Engineer: The target is RNA 2',3'-cyclic phosphodiesterase from Phycisphaerales: MQRVMPGDQPRLRLFVAVYPPGDRVTMWCRTLAALSVPDYRLVPAEQVHLTLQFIGPTPVKELERVRESVARAAKGLSAFRLTPEAMIRLPERGRARLLAVRTDAPATLLELQRRLAQRLARSPRKDPGDRFLPHLTLCRFRPPTSLPDGTVPELVENESFEVDTIHLMKSTLHPDGAKHEVVDTVTLGT

The starting minibinder is: KRKRTPAELRAAARVVLQQDIDMRLDQYFADGGEDAGAFDPSPETLKADREAYQEALDQLEWENAQ

Computed backbone of the complex, before any changes:
Amino acid sequence: MQRVMPGDQPRLRLFVAVYPPGDRVTMWCRTLAALSVPDYRLVPAEQVHLTLQFIGPTPVKELERVRESVARAAKGLSAFRLTPEAMIRLPERGRARLLAVRTDAPATLLELQRRLAQRLARSPRKDPGDRFLPHLTLCRFRPPTSLPDGTVPELVENESFEVDTIHLMKSTLHPDGAKHEVVDTVTLGT
Amino acid sequence: KRKRTPAELRAAARVVLQQDIDMRLDQYFADGGEDAGAFDPSPETLKADREAYQEALDQLEWENAQ
């Protein structure tokens, strides 16, 4: 059903992401399922992603400017590989809010993220220039929960995967779960 | 399908708000944030939360009236 809103032009909830191969998500979720952790809410497998830059609510009339910004941020950058390094909890201390896979941070990933943040971030980072933590969230704890020491295992199989595209995504939020849709795809160079 | 009460619509809007918070929290951690409690209290965060909640509630109320 087409939504009609009173007042201003509709907004899109946008973010820029890369997506892992589905078989890697399956493997990570098996590792997660073997843990003795409190009840959690699993991210749907097709929605597991690495966020390069959250953009947030954006008027539809601004969509073309955002698409251009994403394309310009990616211009001249080559495809790269990401290597999963660990399953981690976040935040590192206190009650956990989520479990994720952390990857390495190759130079091209960092440059891409820096350009996206420069063009699209709403707030500057508190510690400029040093702190992108690439991760793929697998599940969330609601409410935040205490995890015993040693709960989060080390990943045993850390095979890398190729990233040759990035995606501008929209999220449609709903009580039954969010839907993610691709708005644009940008191919990185060879 | 039965129309939801105002209380049910507000509860559903809070679920949607949490989905929006989750996305913003992932960015906070990606930016090197270490204290999720510090994520919550700024005036900008509170404003964003209220706007996301109200937008969700407006949408749900509109759908409920159809």
């Amino acid at each position: 059903m087409q939504r009609v809103m009173p007042g201003d032009q509709p907004r899109l909830r946008l973010f820029v992401a890369v997506y892992p191969p589905g078989d890697r998500v399956t493997m990570w979720c098996r590792t997660l399922a073997a843990l003795s952790v409190p009840d959690y809410r699993l991210v749907p497998a097709e929605q597991v992603h690495l966020t390069l830059q959250f953009i947030g609510p954006t008027p539809v009339k601004e969509l073309e400017r955002v698409r251009e910004s994403v394309a310009r941020a990616a211009k001249g950058l080559s495809a790269f590989r990401l290597t999963p390094e660990a399953m981690i909890r976040l935040p590192e201390r206190g009650r956990a809010r989520l479990l994720a896979v952390r990857t390495d941070a190759p130079a091209t990933l960092l440059e891409l993220q820096r350009r996206l943040a420069q063009r699209l971030a709403r707030s500057p980072r508190k510690d400029p220039g040093d702190r992108f933590l690439p991760h793929l969230t697998l599940c969330r704890f609601r409410p935040p929960t205490s995890l015993p020491d040693g709960t989060v295992p080390e990943l045993v199989e850390n095979e890398s995967f190729e990233v040759d595209t990035i995606h501008l995504m929209k999220s449609t939020l709903h009580p039954d779960g969010a839907k993610h849709e691709v708005v644009d795809t940008v191919t990185l160079g060879t | 399908k039965r129309k939801r009460t105002p209380a049910e619509l507000r509860a559903a809007a809070r679920v949607v708000l949490q989905q929006d918070i989750d996305m913003r929290l992932d960015q906070y951690f990606a930016d090197g944030g270490e204290d999720a409690g510090a994520f919550d209290p700024s005036p900008e965060t509170l404003k964003a939360d209220r706007e996301a909640y109200q937008e969700a509630l407006d949408q749900l109320e509109w759908e409920n009236a159809q």

Analyst: Every structure here, and every gain, loss or neutral effect, is a computational estimate rather than a measurement.

Engineer: Is the binder mutation p.Lys47Glu predicted to improve binding, or is it a liability?

Analyst: It improves predicted binding and enters the parent sequence. Neither residue at this helix 3 position makes a lasting target contact, but the binder's Ala36 backbone gains a hydrogen bond to target Arg97, and its Asp40 gains a salt bridge there. Extra negative charge may suit this arginine-rich site.

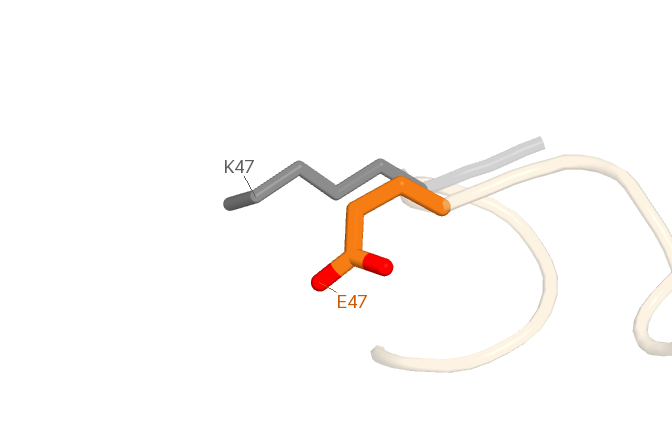
Binder p.Lys47Glu, with the old side chain gray and the new one orange; target residues, otherwise blue, are too distant to draw. Dashes in these pictures mark polar contacts in a single prediction; the text counts only contacts that most of the models share.

Engineer: In the model, does p.Leu60Tyr tighten or loosen the complex?

Analyst: It loosens the modelled complex, so Leu60 stays. This helix 3 leucine rests against target Pro175. Tyrosine also reaches His174, but contacts elsewhere with target Leu173, Arg97 and Met5 are lost, perhaps because the ring needs more room.

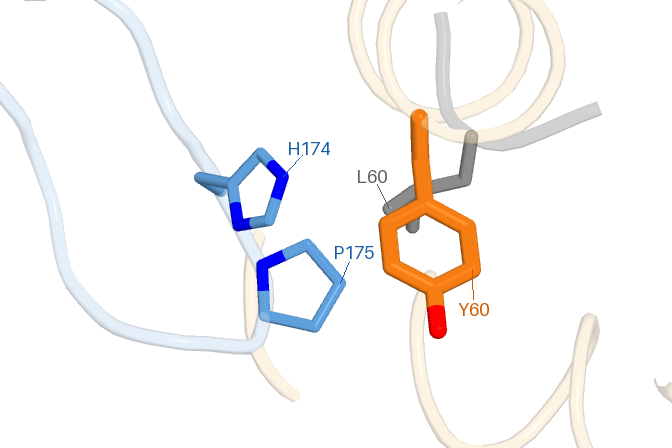
Binder p.Leu60Tyr beside target His174 and Pro175, with the old binder overlaid on the new pose.

Engineer: Is p.Asp22Pro neutral for predicted binding?

Analyst: No, it is predicted to be highly detrimental and is dropped. In helix 1, Asp22 forms salt bridges with target Arg140 and Arg142. Proline removes the charge and probably distorts the helix, though the variant cannot be placed reliably enough to read its contacts.

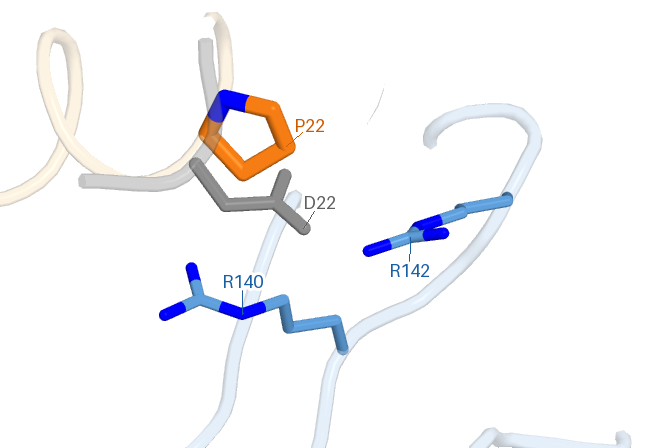
Binder p.Asp22Pro with target Arg140 and Arg142.

Engineer: Does the p.Gln27Leu variant lose predicted affinity?

Analyst: Yes, predicted affinity falls sharply, so Gln27 stays. Both side chains lie against target Phe54 from helix 1, but only glutamine can hydrogen bond to its backbone. Losing that bond is the likely cost, and binder Arg24 also loses touch with Phe54.

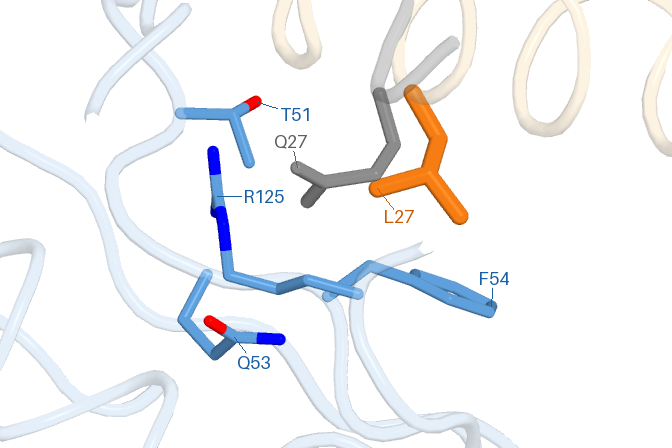
Binder p.Gln27Leu with target Thr51, Gln53, Phe54 and Arg125.

Engineer: Are p.Val16Ile and p.Asp20Glu together an improvement or a liability?

Analyst: They are a predicted liability, and neither is kept. In helix 1, position 16 still meets target Leu173, His174 and Pro175, and position 20 still pairs with target Arg13. However, binder Ala36 and Asp40 lose their bonds to target Arg97. The larger side chains may disturb the fit, but their effects cannot be separated.

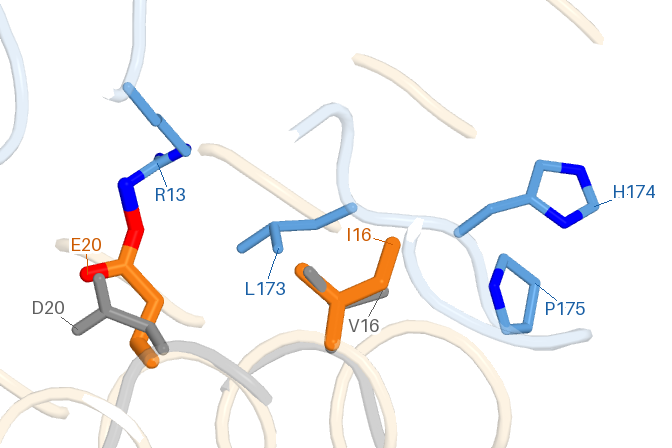
Binder p.Val16Ile and p.Asp20Glu with target Arg13, Leu173, His174 and Pro175.

Engineer: Do p.Asp22Tyr and p.Asp31Gln tighten or loosen the modelled complex?

Analyst: They loosen it in the model and are discarded. In helix 1, Tyr22 still touches target Arg140 and Arg142, but a hydrogen bond to Arg142 replaces the salt bridges. Gln31 only grazes target Arg125, where aspartate sits snugly, and the binder shifts. Lost negative charge at either position could be responsible.

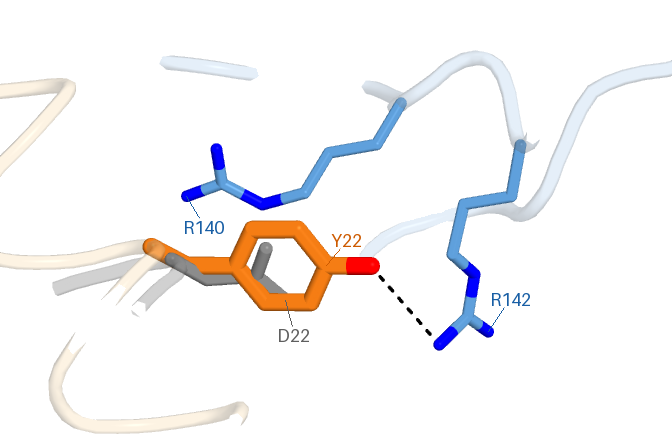
Binder p.Asp22Tyr with target Arg140 and Arg142.

Engineer: Is p.Met23Glu a neutral change?

Analyst: No, it harms predicted binding, so Met23 stays. This helix 1 methionine nestles against target Phe15 and Phe54. Glutamate gains a salt bridge to target Arg13 and a hydrogen bond to Ser171, but gives up Phe15. The polar bonds apparently fail to repay the lost nonpolar contact and the cost of stripping water from a charge.

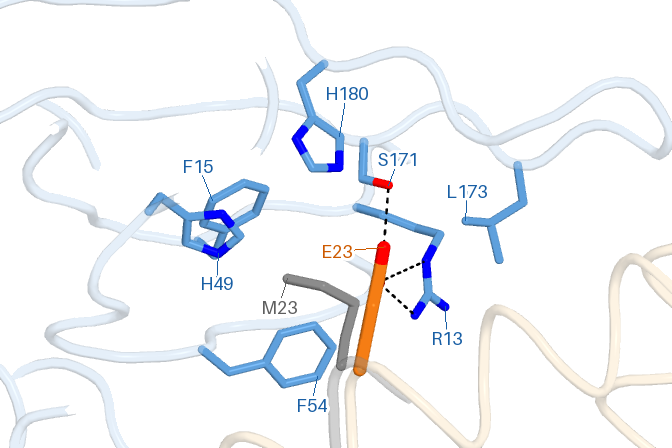
Binder p.Met23Glu with target residues including Arg13, Phe15, Phe54 and Ser171.

Engineer: Does p.Val15Leu cost any computed affinity?

Analyst: Yes, computed affinity drops, and valine is retained. Val15 in helix 1 touches target Pro175, whereas leucine finds no stable partner. Neighboring binder Val16 also loses target His174 and Pro175, suggesting that the shorter side chain seats the helix better against this loop.

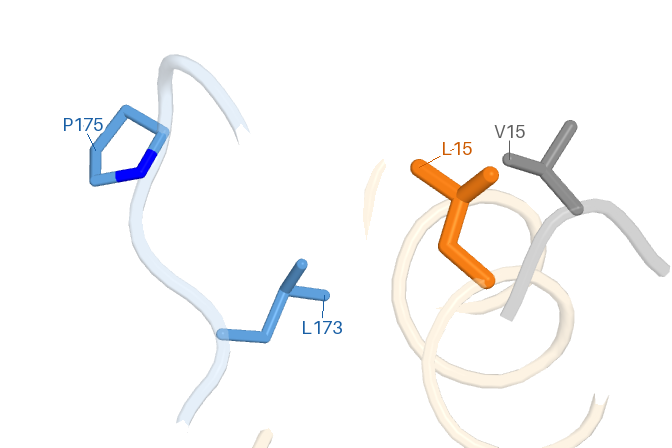
Binder p.Val15Leu with target Leu173 and Pro175.

Engineer: Do p.Ala30Ile and p.Glu55Asp help binding, or are they a liability?

Analyst: They are a severe predicted liability and are dropped. In helix 1, Ile30 keeps alanine's contact with target Phe132 and backbone bond to Leu133, adding Thr51. In helix 3, Asp55 preserves the salt bridge to target Arg11. Yet binder Asp26 loses its hydrogen bond to target Thr137. Crowding by isoleucine is plausible, although this round isolates neither mutation.

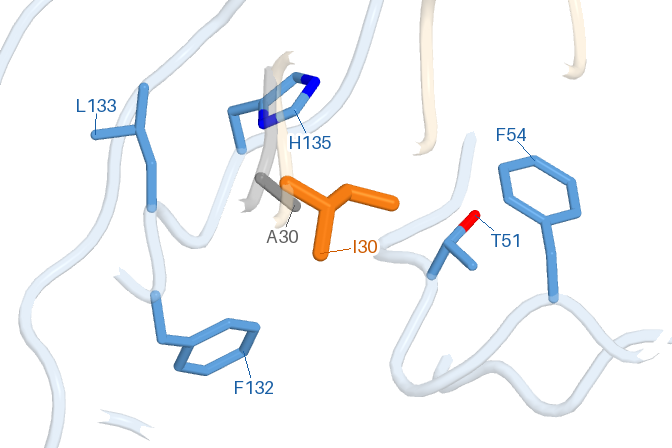
Binder p.Ala30Ile with target residues including Thr51, Phe132 and Leu133.

Engineer: Does p.Val16Gln make the modelled complex tighter or looser?

Analyst: The modelled complex is looser, so Val16 stays in helix 1. Glutamine keeps target Leu173 and reaches Arg13, but leaves His174 and Pro175. The binder shifts, and its Ala12 and Val15 also leave Pro175. That target loop seems to prefer a compact nonpolar patch.

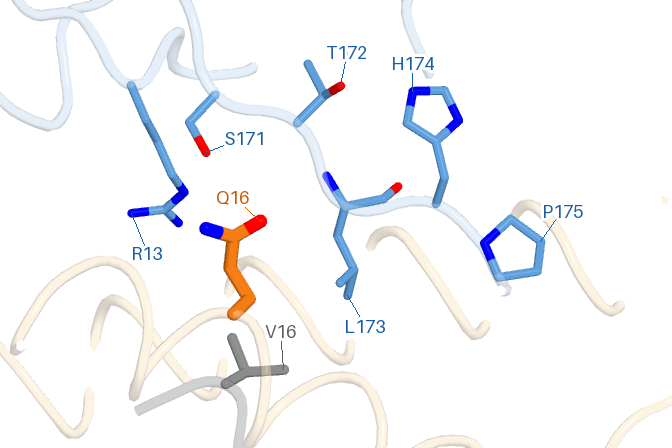
Binder p.Val16Gln with target residues including Arg13, Leu173, His174 and Pro175.

Engineer: Is combining p.Gln27Leu with p.Asp40Tyr neutral?

Analyst: No, predicted binding is far worse, and the parent sequence stands. The mutations remove the groups that bond to the target's Phe54 backbone and, from helix 2, to its Arg97. The variant's placement is too uncertain to describe new contacts. Since p.Gln27Leu alone fares very badly, tyrosine's share is unknown.

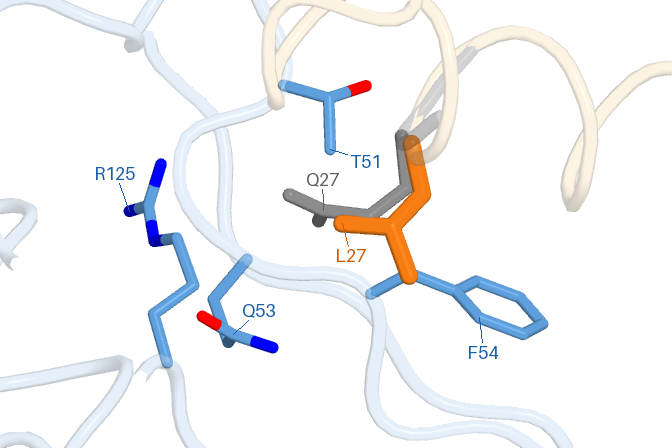
Binder p.Gln27Leu in the paired variant, with target Thr51, Gln53, Phe54 and Arg125.

Engineer: Does the p.Ser42Ala variant lose predicted affinity?

Analyst: No, it gains predicted affinity and becomes the parent sequence. Serine in this binder loop has no persistent target contact, while alanine just brushes target Arg125. Binder Gln27 also gains contact with target Gln53. These small differences do not clearly explain the gain.

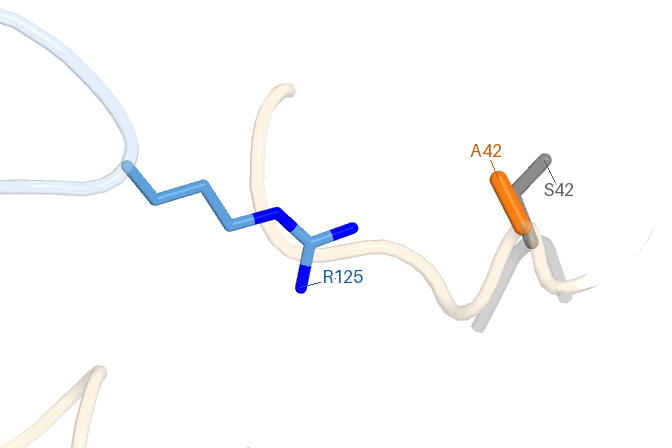
Binder p.Ser42Ala with target Arg125.

Engineer: Does p.Ala52Val improve binding, or is it a liability?

Analyst: Neither; it is predicted to be about neutral and is not kept. Alanine at this helix 3 position has no regular target partner, and valine only skims target Arg13. Binder Trp62 loses contact with target Met5, with little net effect.

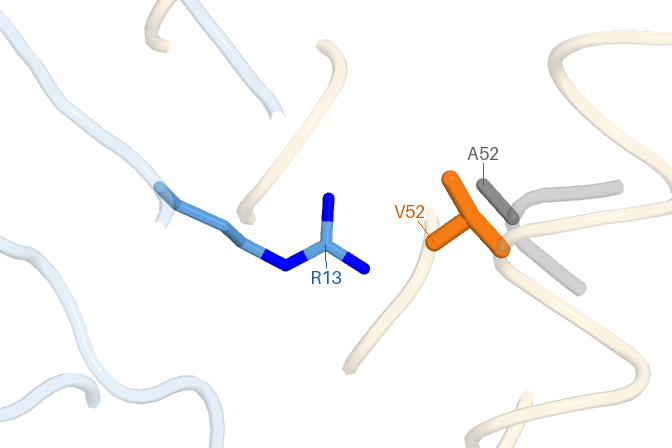
Binder p.Ala52Val with target Arg13.

Engineer: Does pairing p.Ala7Glu with p.Ala52Val tighten or loosen the complex?

Analyst: Neither; modelled binding is essentially unchanged, and the parent sequence stands. Position 7 in helix 1 and position 52 in helix 3 lack sustained target contacts before and after, which fits the neutral result.

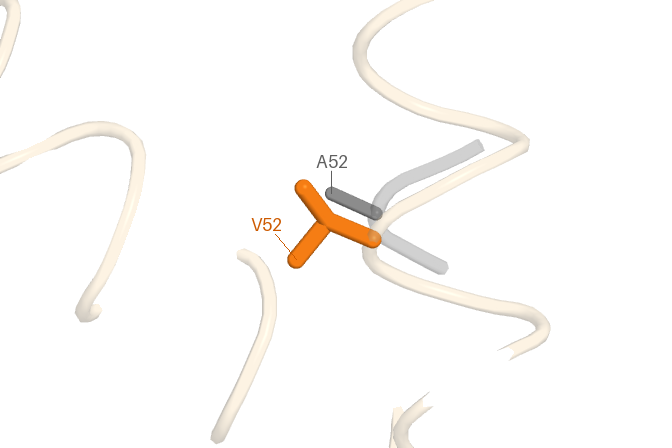
Binder p.Ala52Val, with no target residue near enough to draw.

Engineer: Is p.Phe29Gly neutral as far as binding goes?

Analyst: No, it is strongly detrimental in the prediction, so Phe29 stays. Its ring extends from helix 1 onto target Leu90, Pro91 and Leu98. Glycine makes only glancing contacts, and the binder shifts, taking its Ala12 and Val15 off target Pro175. The mutation probably removes a hydrophobic anchor and may also weaken the helix.

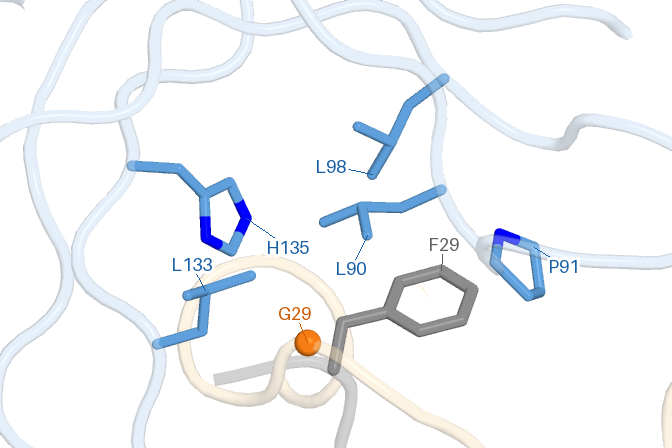
Binder p.Phe29Gly with target residues including Leu90, Pro91 and Leu98.

Engineer: Is p.Asp26Asn expected to lose affinity?

Analyst: Yes, expected affinity falls, and aspartate is retained. Asp26 in helix 1 hydrogen bonds to target Thr137 and forms a salt bridge with Arg140. Asparagine hydrogen bonds to both but is uncharged. The charge appears to matter, even though binder Asp31 gains a salt bridge to target Arg125.

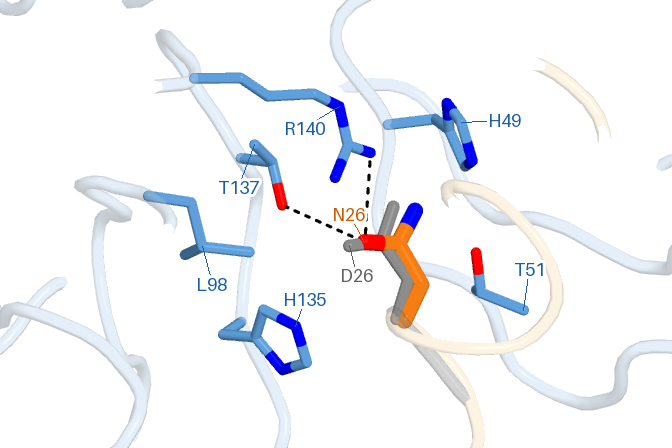
Binder p.Asp26Asn with target residues including Thr137 and Arg140.

Engineer: Do p.Ala7Glu and p.Pro41Tyr improve binding, or are they a liability?

Analyst: They improve predicted binding, and both join the parent sequence. Neither position holds a target contact before or after. Elsewhere, binder Met23 gains target His49, binder Phe29 gains target Arg97, and binder Asp31 forms a salt bridge with target Arg125, while some other contacts lapse. Replacing proline in helix 2 may adjust the fold. The earlier neutral round containing p.Ala7Glu hints at that, but p.Pro41Tyr is not tested alone.

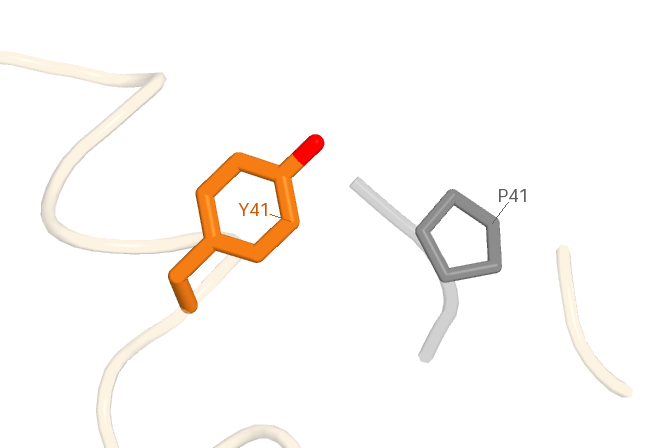
Binder p.Pro41Tyr, with the old binder overlaid on the new pose and no target residue near enough to draw.

Engineer: In the model, do p.Asp20Gln and p.Met23Tyr tighten or loosen the complex?

Analyst: They greatly loosen the modelled complex and are discarded. In helix 1, Gln20 reduces the salt bridge with target Arg13 to a hydrogen bond. Tyr23 keeps target Phe54 but trades Phe15 and His49 for Ser171, Leu173 and His180. The lost charge, the rearranged packing or both could be responsible.

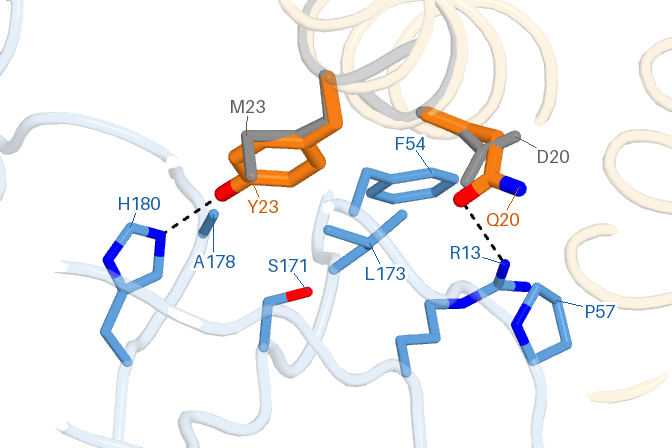
Binder p.Asp20Gln and p.Met23Tyr with target residues including Arg13, Phe54, Ser171, Leu173 and His180.

Engineer: Which design is best overall?

Analyst: The one carrying p.Ala7Glu, p.Pro41Tyr, p.Ser42Ala and p.Lys47Glu, which has a confidently modelled interface and is predicted to bind far better than the start: KRKRTPEELRAAARVVLQQDIDMRLDQYFADGGEDAGAFDYAPETLEADREAYQEALDQLEWENAQ

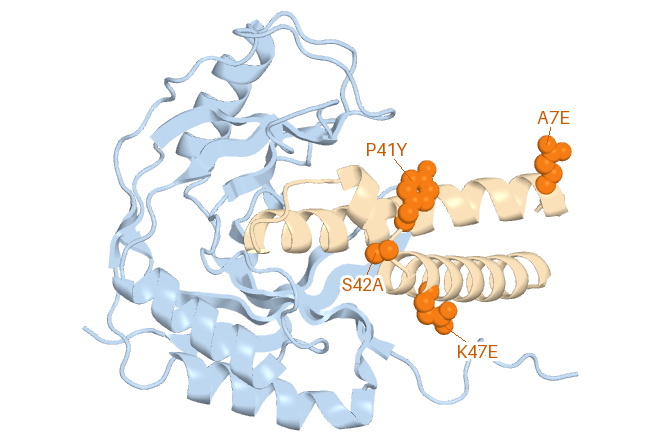
The final complex, with the target pale blue, the binder pale orange and the side chains that differ from the start as orange spheres.

Engineer: What does this target want from a binder?

Analyst: The predictions favor an interface carried by helix 1, with acids facing the target's arginines: Asp20 at Arg13, Asp22 at Arg140 and Arg142, Asp26 at Arg140, and Asp31 at Arg125. Binder Asp40 and Glu55 add salt bridges from the other helices.

They also favor closely fitted nonpolar side chains: valines at binder positions 15 and 16 against the target's Pro175 loop, methionine at 23 against its Phe15, His49 and Phe54, and phenylalanine at 29 on its Leu90, Pro91 and Leu98 patch. Binder Gln27 supplies a hydrogen bond to the target's Phe54 backbone.

The predictions argue against neutralizing the helix 1 acids, putting proline or glycine at that helix's anchors, making its nonpolar contacts polar, or enlarging side chains that already fit. The computed gains all come from positions with little or no direct target contact, with the central interface residues left intact.